Fitting a nanobody to single-stranded DNA-binding protein

How can one binder satisfy a surface where hydrophobic side chains, charges of both signs and exposed backbone lie side by side? Covering the nonpolar parts releases water, but every polar group buried with them needs a new partner. That is the problem at this site, built of helix, strands and loops, on the SSB domain of single-stranded DNA-binding protein from Neisseria meningitidis serogroup B. However reasonable they look, the structures and binding effects here are computed, not measured.

The target: LNKVILIGRLGRDPEVRYMPNGEAVCNFSVATSETWNDRNGQRVERTEWHNITMYRKLAEIAGQYLKKGGLVYLEGRIQSRKYQGKDGIERTAYDIVANEMKMLG

The starting nanobody: QVQLQESGGGLVQAGGSLRLSCTTSGFSISTYILSWFRQAPGEEREFVGAIRRSGGRTDYADSVKGRFTISRDNAKNTFYLQMNSLKTEDTAVYYCAARLVPRDIDEKDTTYWGQGTQVTVSS

Backbone model:
Amino acid sequence: LNKVILIGRLGRDPEVRYMPNGEAVCNFSVATSETWNDRNGQRVERTEWHNITMYRKLAEIAGQYLKKGGLVYLEGRIQSRKYQGKDGIERTAYDIVANEMKMLG
Amino acid sequence: QVQLQESGGGLVQAGGSLRLSCTTSGFSISTYILSWFRQAPGEEREFVGAIRRSGGRTDYADSVKGRFTISRDNAKNTFYLQMNSLKTEDTAVYYCAARLVPRDIDEKDTTYWGQGTQVTVSS
């Protein structure tokens, strides 16, 4: 099983591009935050950034209606990809390929 | 009745320029994603470029980026493809298309197509 469920806010306006066959691809980032108490009882907040990819109809909807700071519910799967940094070193990034989305505000 | 009609195709020499028009009726283009596609003989139809309704953002195929520009005239219900620095590989039938994106993924979306206009780039 490979399933990701997120509720979070967009870090930027979605970026929509079109593949040669005309199908849409949409990319944006989503921030999620967790809060807990550490060993000393101090409240700690940690923010995690997630790379979101959407295809076809969902991508078009995201591109049309989502904006930076918008609250979104997402379901999808995690997928790794390799890329070469500007320093020439191969690195791994993780994307969430979303197949469900609800706009929460 | 939704209608899209391309015009402005023809024969042009390599390095030249041509402007295609897509005249529409039956809807307001301001609410639609407007796009151009092309199809060369024996090839699958390929994406050329699009202009999205919000903010007028554009996207182009890598093969035409920097040479082609999409624009629109909402008052005339018409949008355009300006093609500069044409190459023989740009020879194709060019199609305009319009699509309304629903807010709900379960709602039907529809793409309307024009009939196509021939562009021929001679060397």

Numbering runs sequentially along each chain and follows no antibody scheme. Each step mutates the template, meaning the best nanobody so far.

What does T31N/I33L/V101I do to the starting design? Predicted binding is improved, and this becomes the template. In CDR3, I101 keeps valine's contacts with target E60, I61 and Y65, and its larger side chain reaches Q64. In CDR1, N31 now grazes the same glutamine, while position 33 stays peripheral. Binder R52 trades its bonds to target E60 for a hydrogen bond to the G63 backbone. Fuller packing at 101 is a plausible cause, though no mutation is isolated.

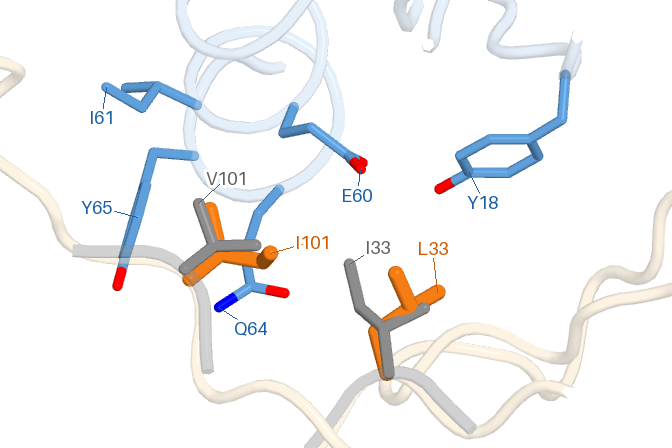
V101I and I33L with target Y18, E60, I61, Q64 and Y65, old side chains in gray, new in orange and target residues in blue. Throughout, dashed lines are the polar contacts of just the one model drawn; the description keeps to bonds found in a majority of the models.

How does R52F/I105P fare? It is computed to be strongly unfavorable. In CDR2, F52 gives up arginine's hydrogen bond but lies against target V16, G63 and Q64. In CDR3, P105 keeps a backbone hydrogen bond to target K57 but stops packing against it. Framework residues F37 and F47 also lose their hold on target G22 and P20, respectively, suggesting that the whole nanobody shifts, perhaps because proline constrains the loop.

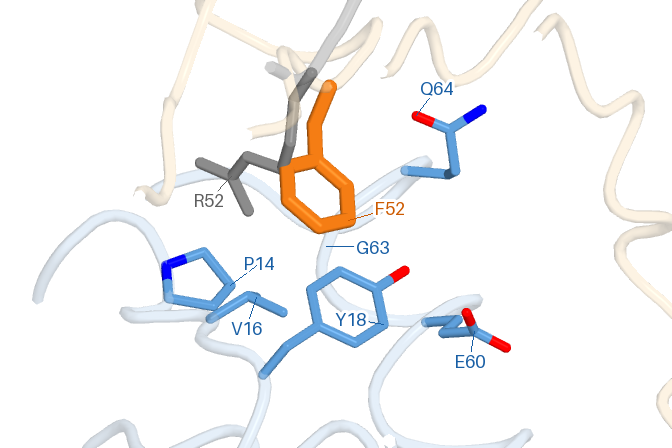
R52F with target V16, Y18, E60, G63 and Q64.

What comes of R52I/I101V/T110D? Predicted binding is essentially unchanged, so the template stays. Binder I52 still meets target V16 but cannot make arginine's hydrogen bond, V101 falls short of target Q64, and position 110 has no lasting contact either way. Binder R57 settles against target E15 and V16, which may offset the losses.

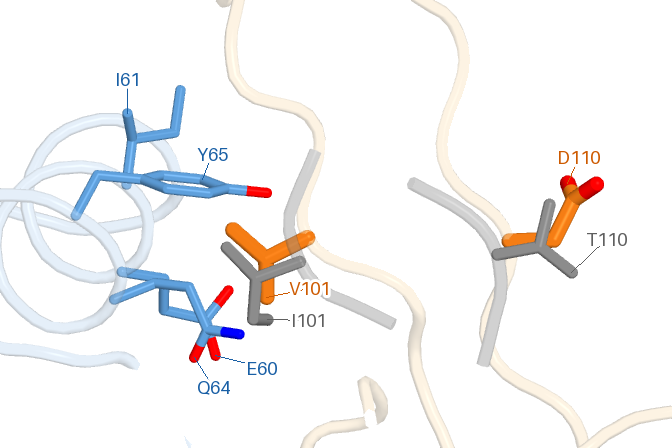
I101V and T110D with target E60, I61, Q64 and Y65.

Where does L33V/R103L/E107Q stand? It is inferior to the template by the score. In CDR3, R103 spans target Y65 and M103, whereas the shorter leucine reaches only the tyrosine. V33 remains marginal, and Q107 preserves the backbone hydrogen bond to target K57. Binder I101 also slips off target Q64, so thinner packing is the likely cost, even though binder R52 regains its salt bridge.

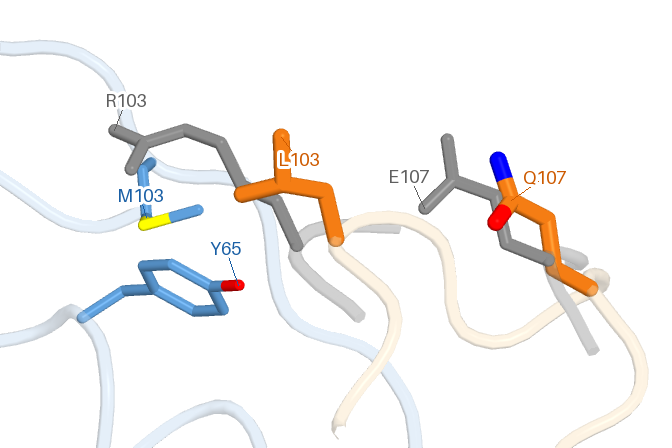
R103L and E107Q with target Y65 and M103.

What happens with R52F/R99K? Predicted binding is improved, and both mutations enter the template. Where arginine packs only against target V16, the phenyl ring also covers Y18, G63 and Q64, plausibly repaying the lost hydrogen bond. In CDR3, K99 maintains the salt bridge to target E60. Since R52F also appears in the second step, suspicion for that setback falls on I105P.

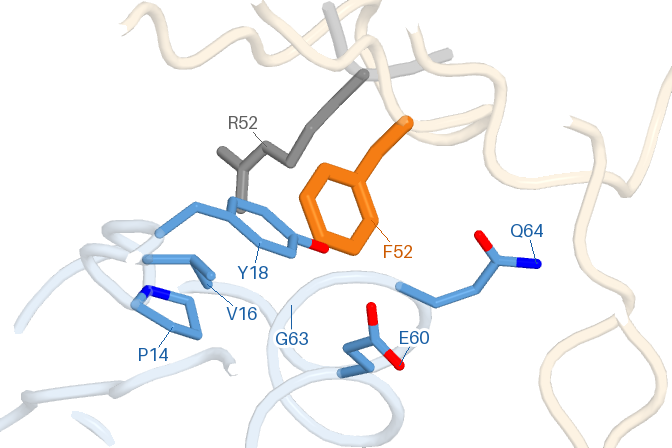
R52F among target P14, V16, Y18, G63 and Q64.

Does G55N/I105P/E107R help or hurt? Predicted binding is greatly reduced. N55 gives CDR2 new contacts with target D13 and K67, and R107 keeps the backbone bond to target K57. But isoleucine at 105 nestles against target K57, L58 and I61, and proline packs only against the last. The framework again loses contacts with target P20 and G22, a repetition that points toward the proline.

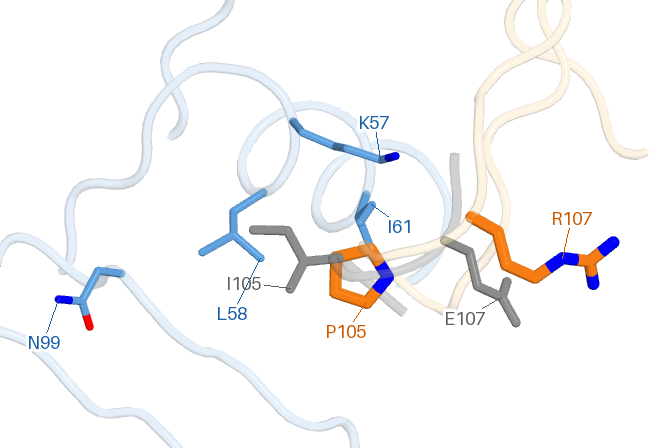
I105P and E107R with target K57, L58, I61 and N99.

What is the effect of D59L/D104W/D109K? This step is computed to be unfavorable. CDR3 appears to gain, as W104 rests on target K102 and K109 replaces a repulsion from target E60 with a salt bridge. In CDR2, however, D59 pairs with target R17 and hydrogen bonds to the Y18 backbone. Leucine does neither, merely lying against target V16 and Y18, and binder F47, A50 and F52 each lose a contact. These losses along the strand seem to outweigh the gains.

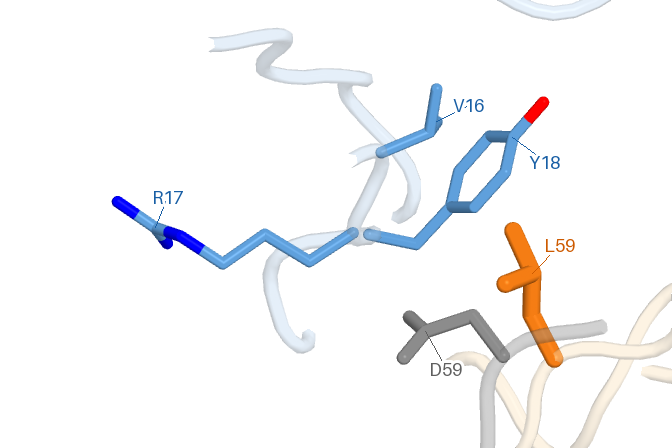
D59L with target V16, R17 and Y18.

How does the template respond to N31Q/K99A/E107F? The variant is far inferior by the score. In the template, the backbones of N31 and E107 bond to target Q64 and K57, and K99 pairs with target E60. Alanine cannot supply that countercharge, which may matter, but the new complex is too uncertain for its contacts to be read.

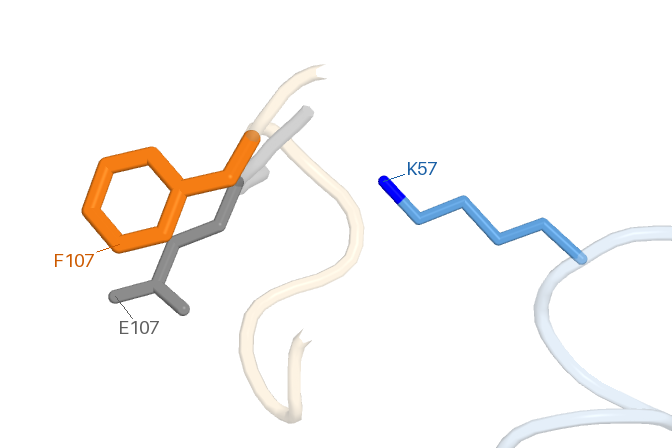
E107F with target K57.

And R57H/I105E/K108M? Predicted binding is sharply reduced, and no reliable arrangement of the complex emerges. Beforehand, binder R57 bonds to the target G63 backbone, binder K108 hardly participates, and I105 sits against target K57, L58 and I61. Burying a carboxylate beside leucine and isoleucine should be costly, although that remains a guess from chemistry.

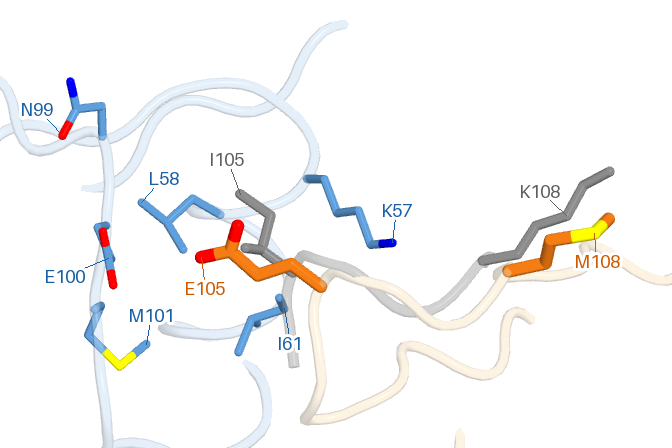
I105E and K108M with target K57, L58, I61, N99, E100 and M101.

What follows from F52R/I101V/I105P? The combination is computed to be highly unfavorable. R52 retains only target V16 from the patch the ring covers, while V101 keeps all of isoleucine's partners this time. P105 stops packing against target K57 and L58. Proline here has now accompanied a large setback in three different combinations, which makes it the leading suspect.

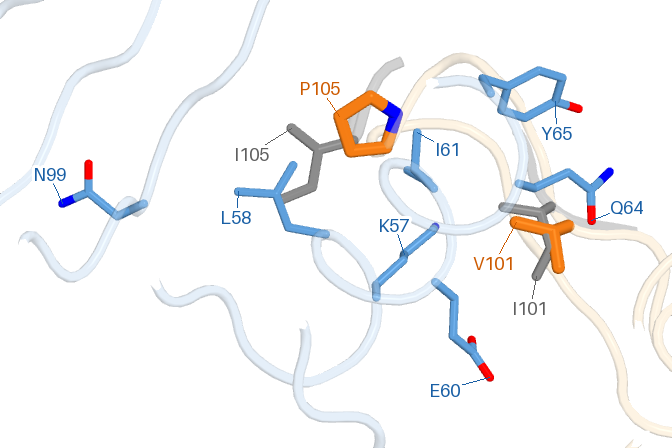
I101V and I105P with target K57, L58, E60, I61, Q64 and Y65.

How does K99R/I105L compare? Predicted binding is reduced. R99 still pairs with target E60, L105 has the same partners as isoleucine, and binder D109 even gains a salt bridge to target K57. The contacts do not explain this result.

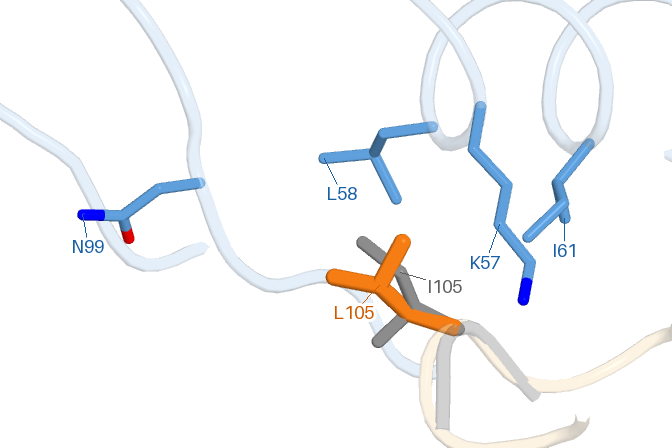
I105L with target K57, L58, I61 and N99.

What does F52L/G55N/R57K bring? It is about level by the score, and the template is retained. L52 holds target V16 and Y18 but leaves G63 and Q64, and neither N55 nor the binder's new K57 finds a stable partner. Binder R53 picks up hydrogen bonds to the backbones of target G63 and Q64, possibly compensating in the very region vacated.

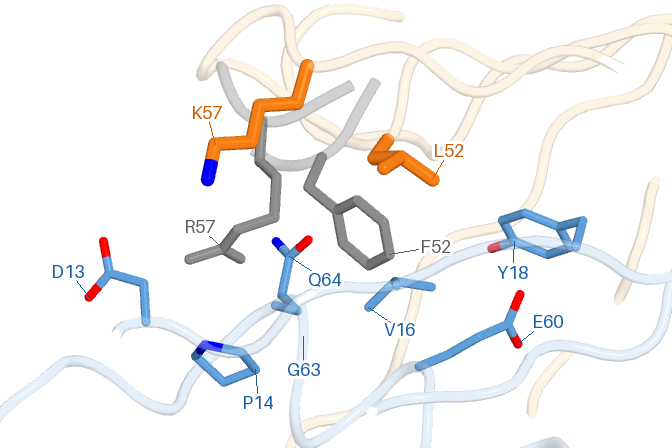
F52L and R57K with target P14, V16, Y18, G63 and Q64.

What is the result of R53H/I101A/P102W? Predicted binding is severely reduced. In the template, R53 of CDR2 lies along target Q64 and Y65, I101 fits against target E60, I61 and Q64, and P102 rests on target K57. Alanine would remove much of the packing at 101, and tryptophan would put a bulky group where a compact proline shapes the loop. Either could upset the fit, but the modelled placement is too doubtful to assign a cause.

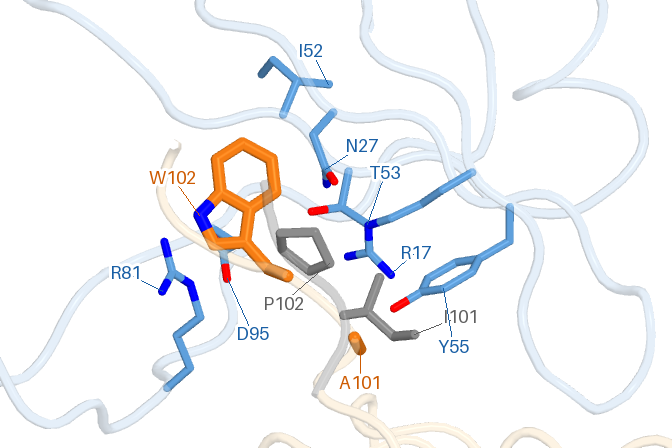
P102W and I101A, with the old binder laid onto the new pose, beside target R17, N27, I52, T53, Y55, R81 and D95.

Which way does S54G/R57K/D109S go? It is computed to be favorable and becomes the template. Binder K57 now bonds to the backbones of both target P14 and G63, where arginine reaches only G63. Position 54 has no lasting contact, but since the same lysine is idle in F52L/G55N/R57K, glycine's flexibility may help place it. S109 loosens contact with target K57 yet removes a negative charge beside target E60. Either the extra bond or the relieved repulsion could be responsible.

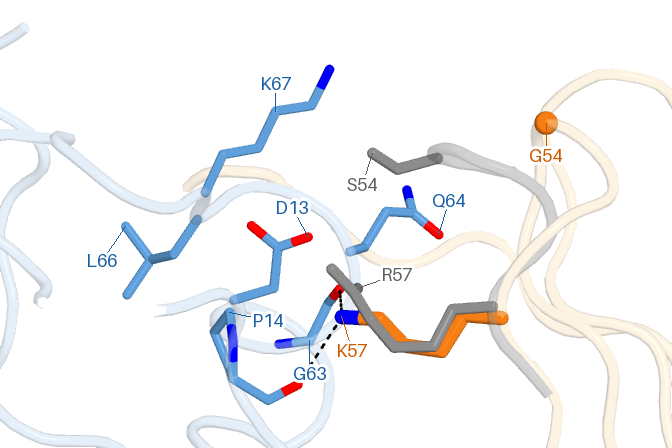
R57K and S54G with target D13, P14, G63, Q64, L66 and K67.

How does R53G/D104Y/D106Q turn out? By the score, it is inferior to the template. Without a side chain, G53 only brushes target Q64 and no longer meets Y65. In CDR3, Y104 and Q106 stay at the fringe of the interface, like the aspartates they replace, but I105 between them loses its packing against target K57 and I61. The cost may lie in either loop, and new contacts from binder S30, L33 and F47 apparently do not cover it.

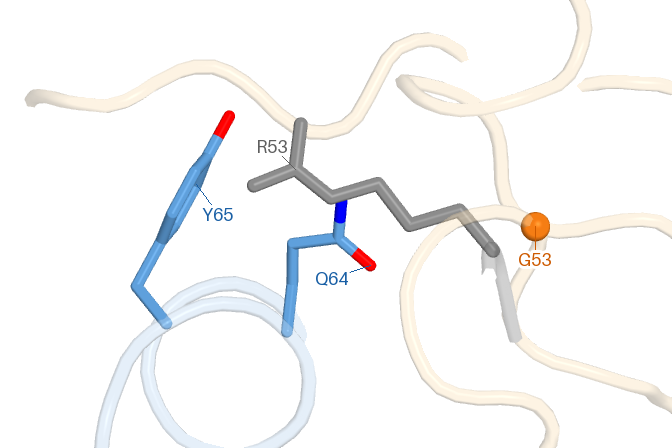
R53G with target Q64 and Y65.

What does F52N/D59M/R103V yield? It is computed to be unfavorable. The small, polar N52 finds no lasting partner where the ring covers target V16, G63 and Q64. M59 lies against target V16 and Y18 but forfeits aspartate's hydrogen bond to the Y18 backbone, and V103 reaches target Y65 but not M103. Binder K57 also loses its bonds to the target backbone. Each mutation gives something up, so the blame may well be shared.

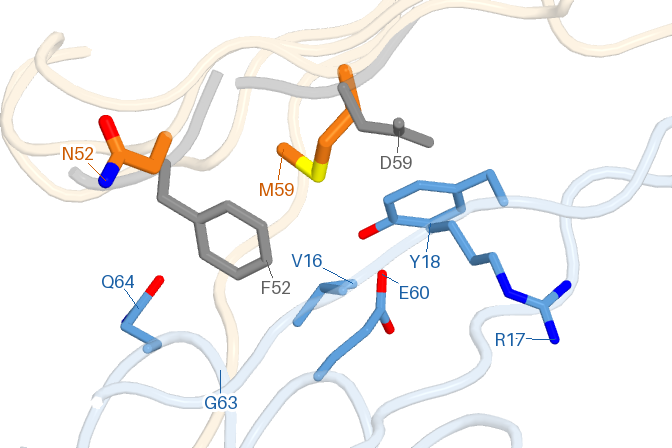
D59M and F52N with target V16, R17, Y18, E60, G63 and Q64.

The best design overall is the template produced by S54G/R57K/D109S. It carries T31N/I33L/R52F/S54G/R57K/R99K/V101I/D109S relative to the start, its predicted binding is greatly improved, and its interface is modelled with confidence.

The final nanobody: QVQLQESGGGLVQAGGSLRLSCTTSGFSISNYLLSWFRQAPGEEREFVGAIFRGGGKTDYADSVKGRFTISRDNAKNTFYLQMNSLKTEDTAVYYCAAKLIPRDIDEKSTTYWGQGTQVTVSS

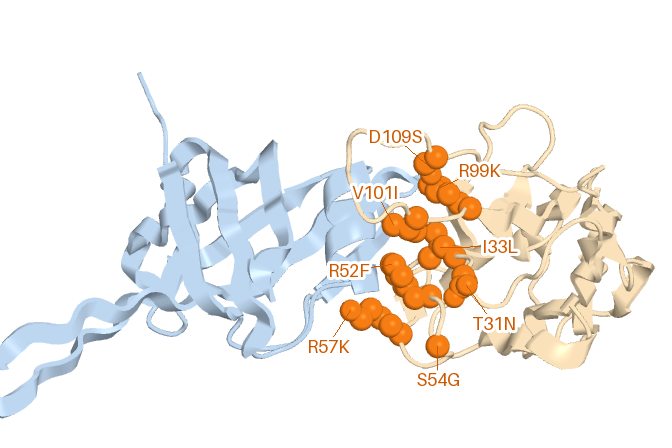
The whole final complex, with the target in pale blue, the binder in pale orange and the side chains that differ from the start as orange spheres.

What, then, does this target want from a binder? Because the mutations come in groups, each preference is an inference. The predictions favor well-fitted hydrophobic side chains at three binder positions: phenylalanine at 52 over target V16, G63 and Q64, isoleucine at 101 against target E60, I61 and Q64, and isoleucine at 105 against target K57, L58 and I61. Leucine or isoleucine at 52 and valine at 101 appear tolerable in some combinations. Long arginines at binder 53 and 103 extend the packing around target Y65, while framework F37 and F47 hold the stretch from target Y18 to G22.

Around this packing, the predictions favor polar partners for the target's polar groups: aspartate at binder 59 for the Y18 backbone, lysine at binder 57 for the P14 and G63 backbones, lysine at 99 for E60, and the backbone of 105 and 107 for target K57. A neutral serine at 109 spares target E60 a like-charged neighbor. The predictions weigh most consistently against proline at 105, and more tentatively against a charge there, nonpolar replacements at 59, and cutting back the side chains at 53, 99 and 103 or shrinking 101 to alanine.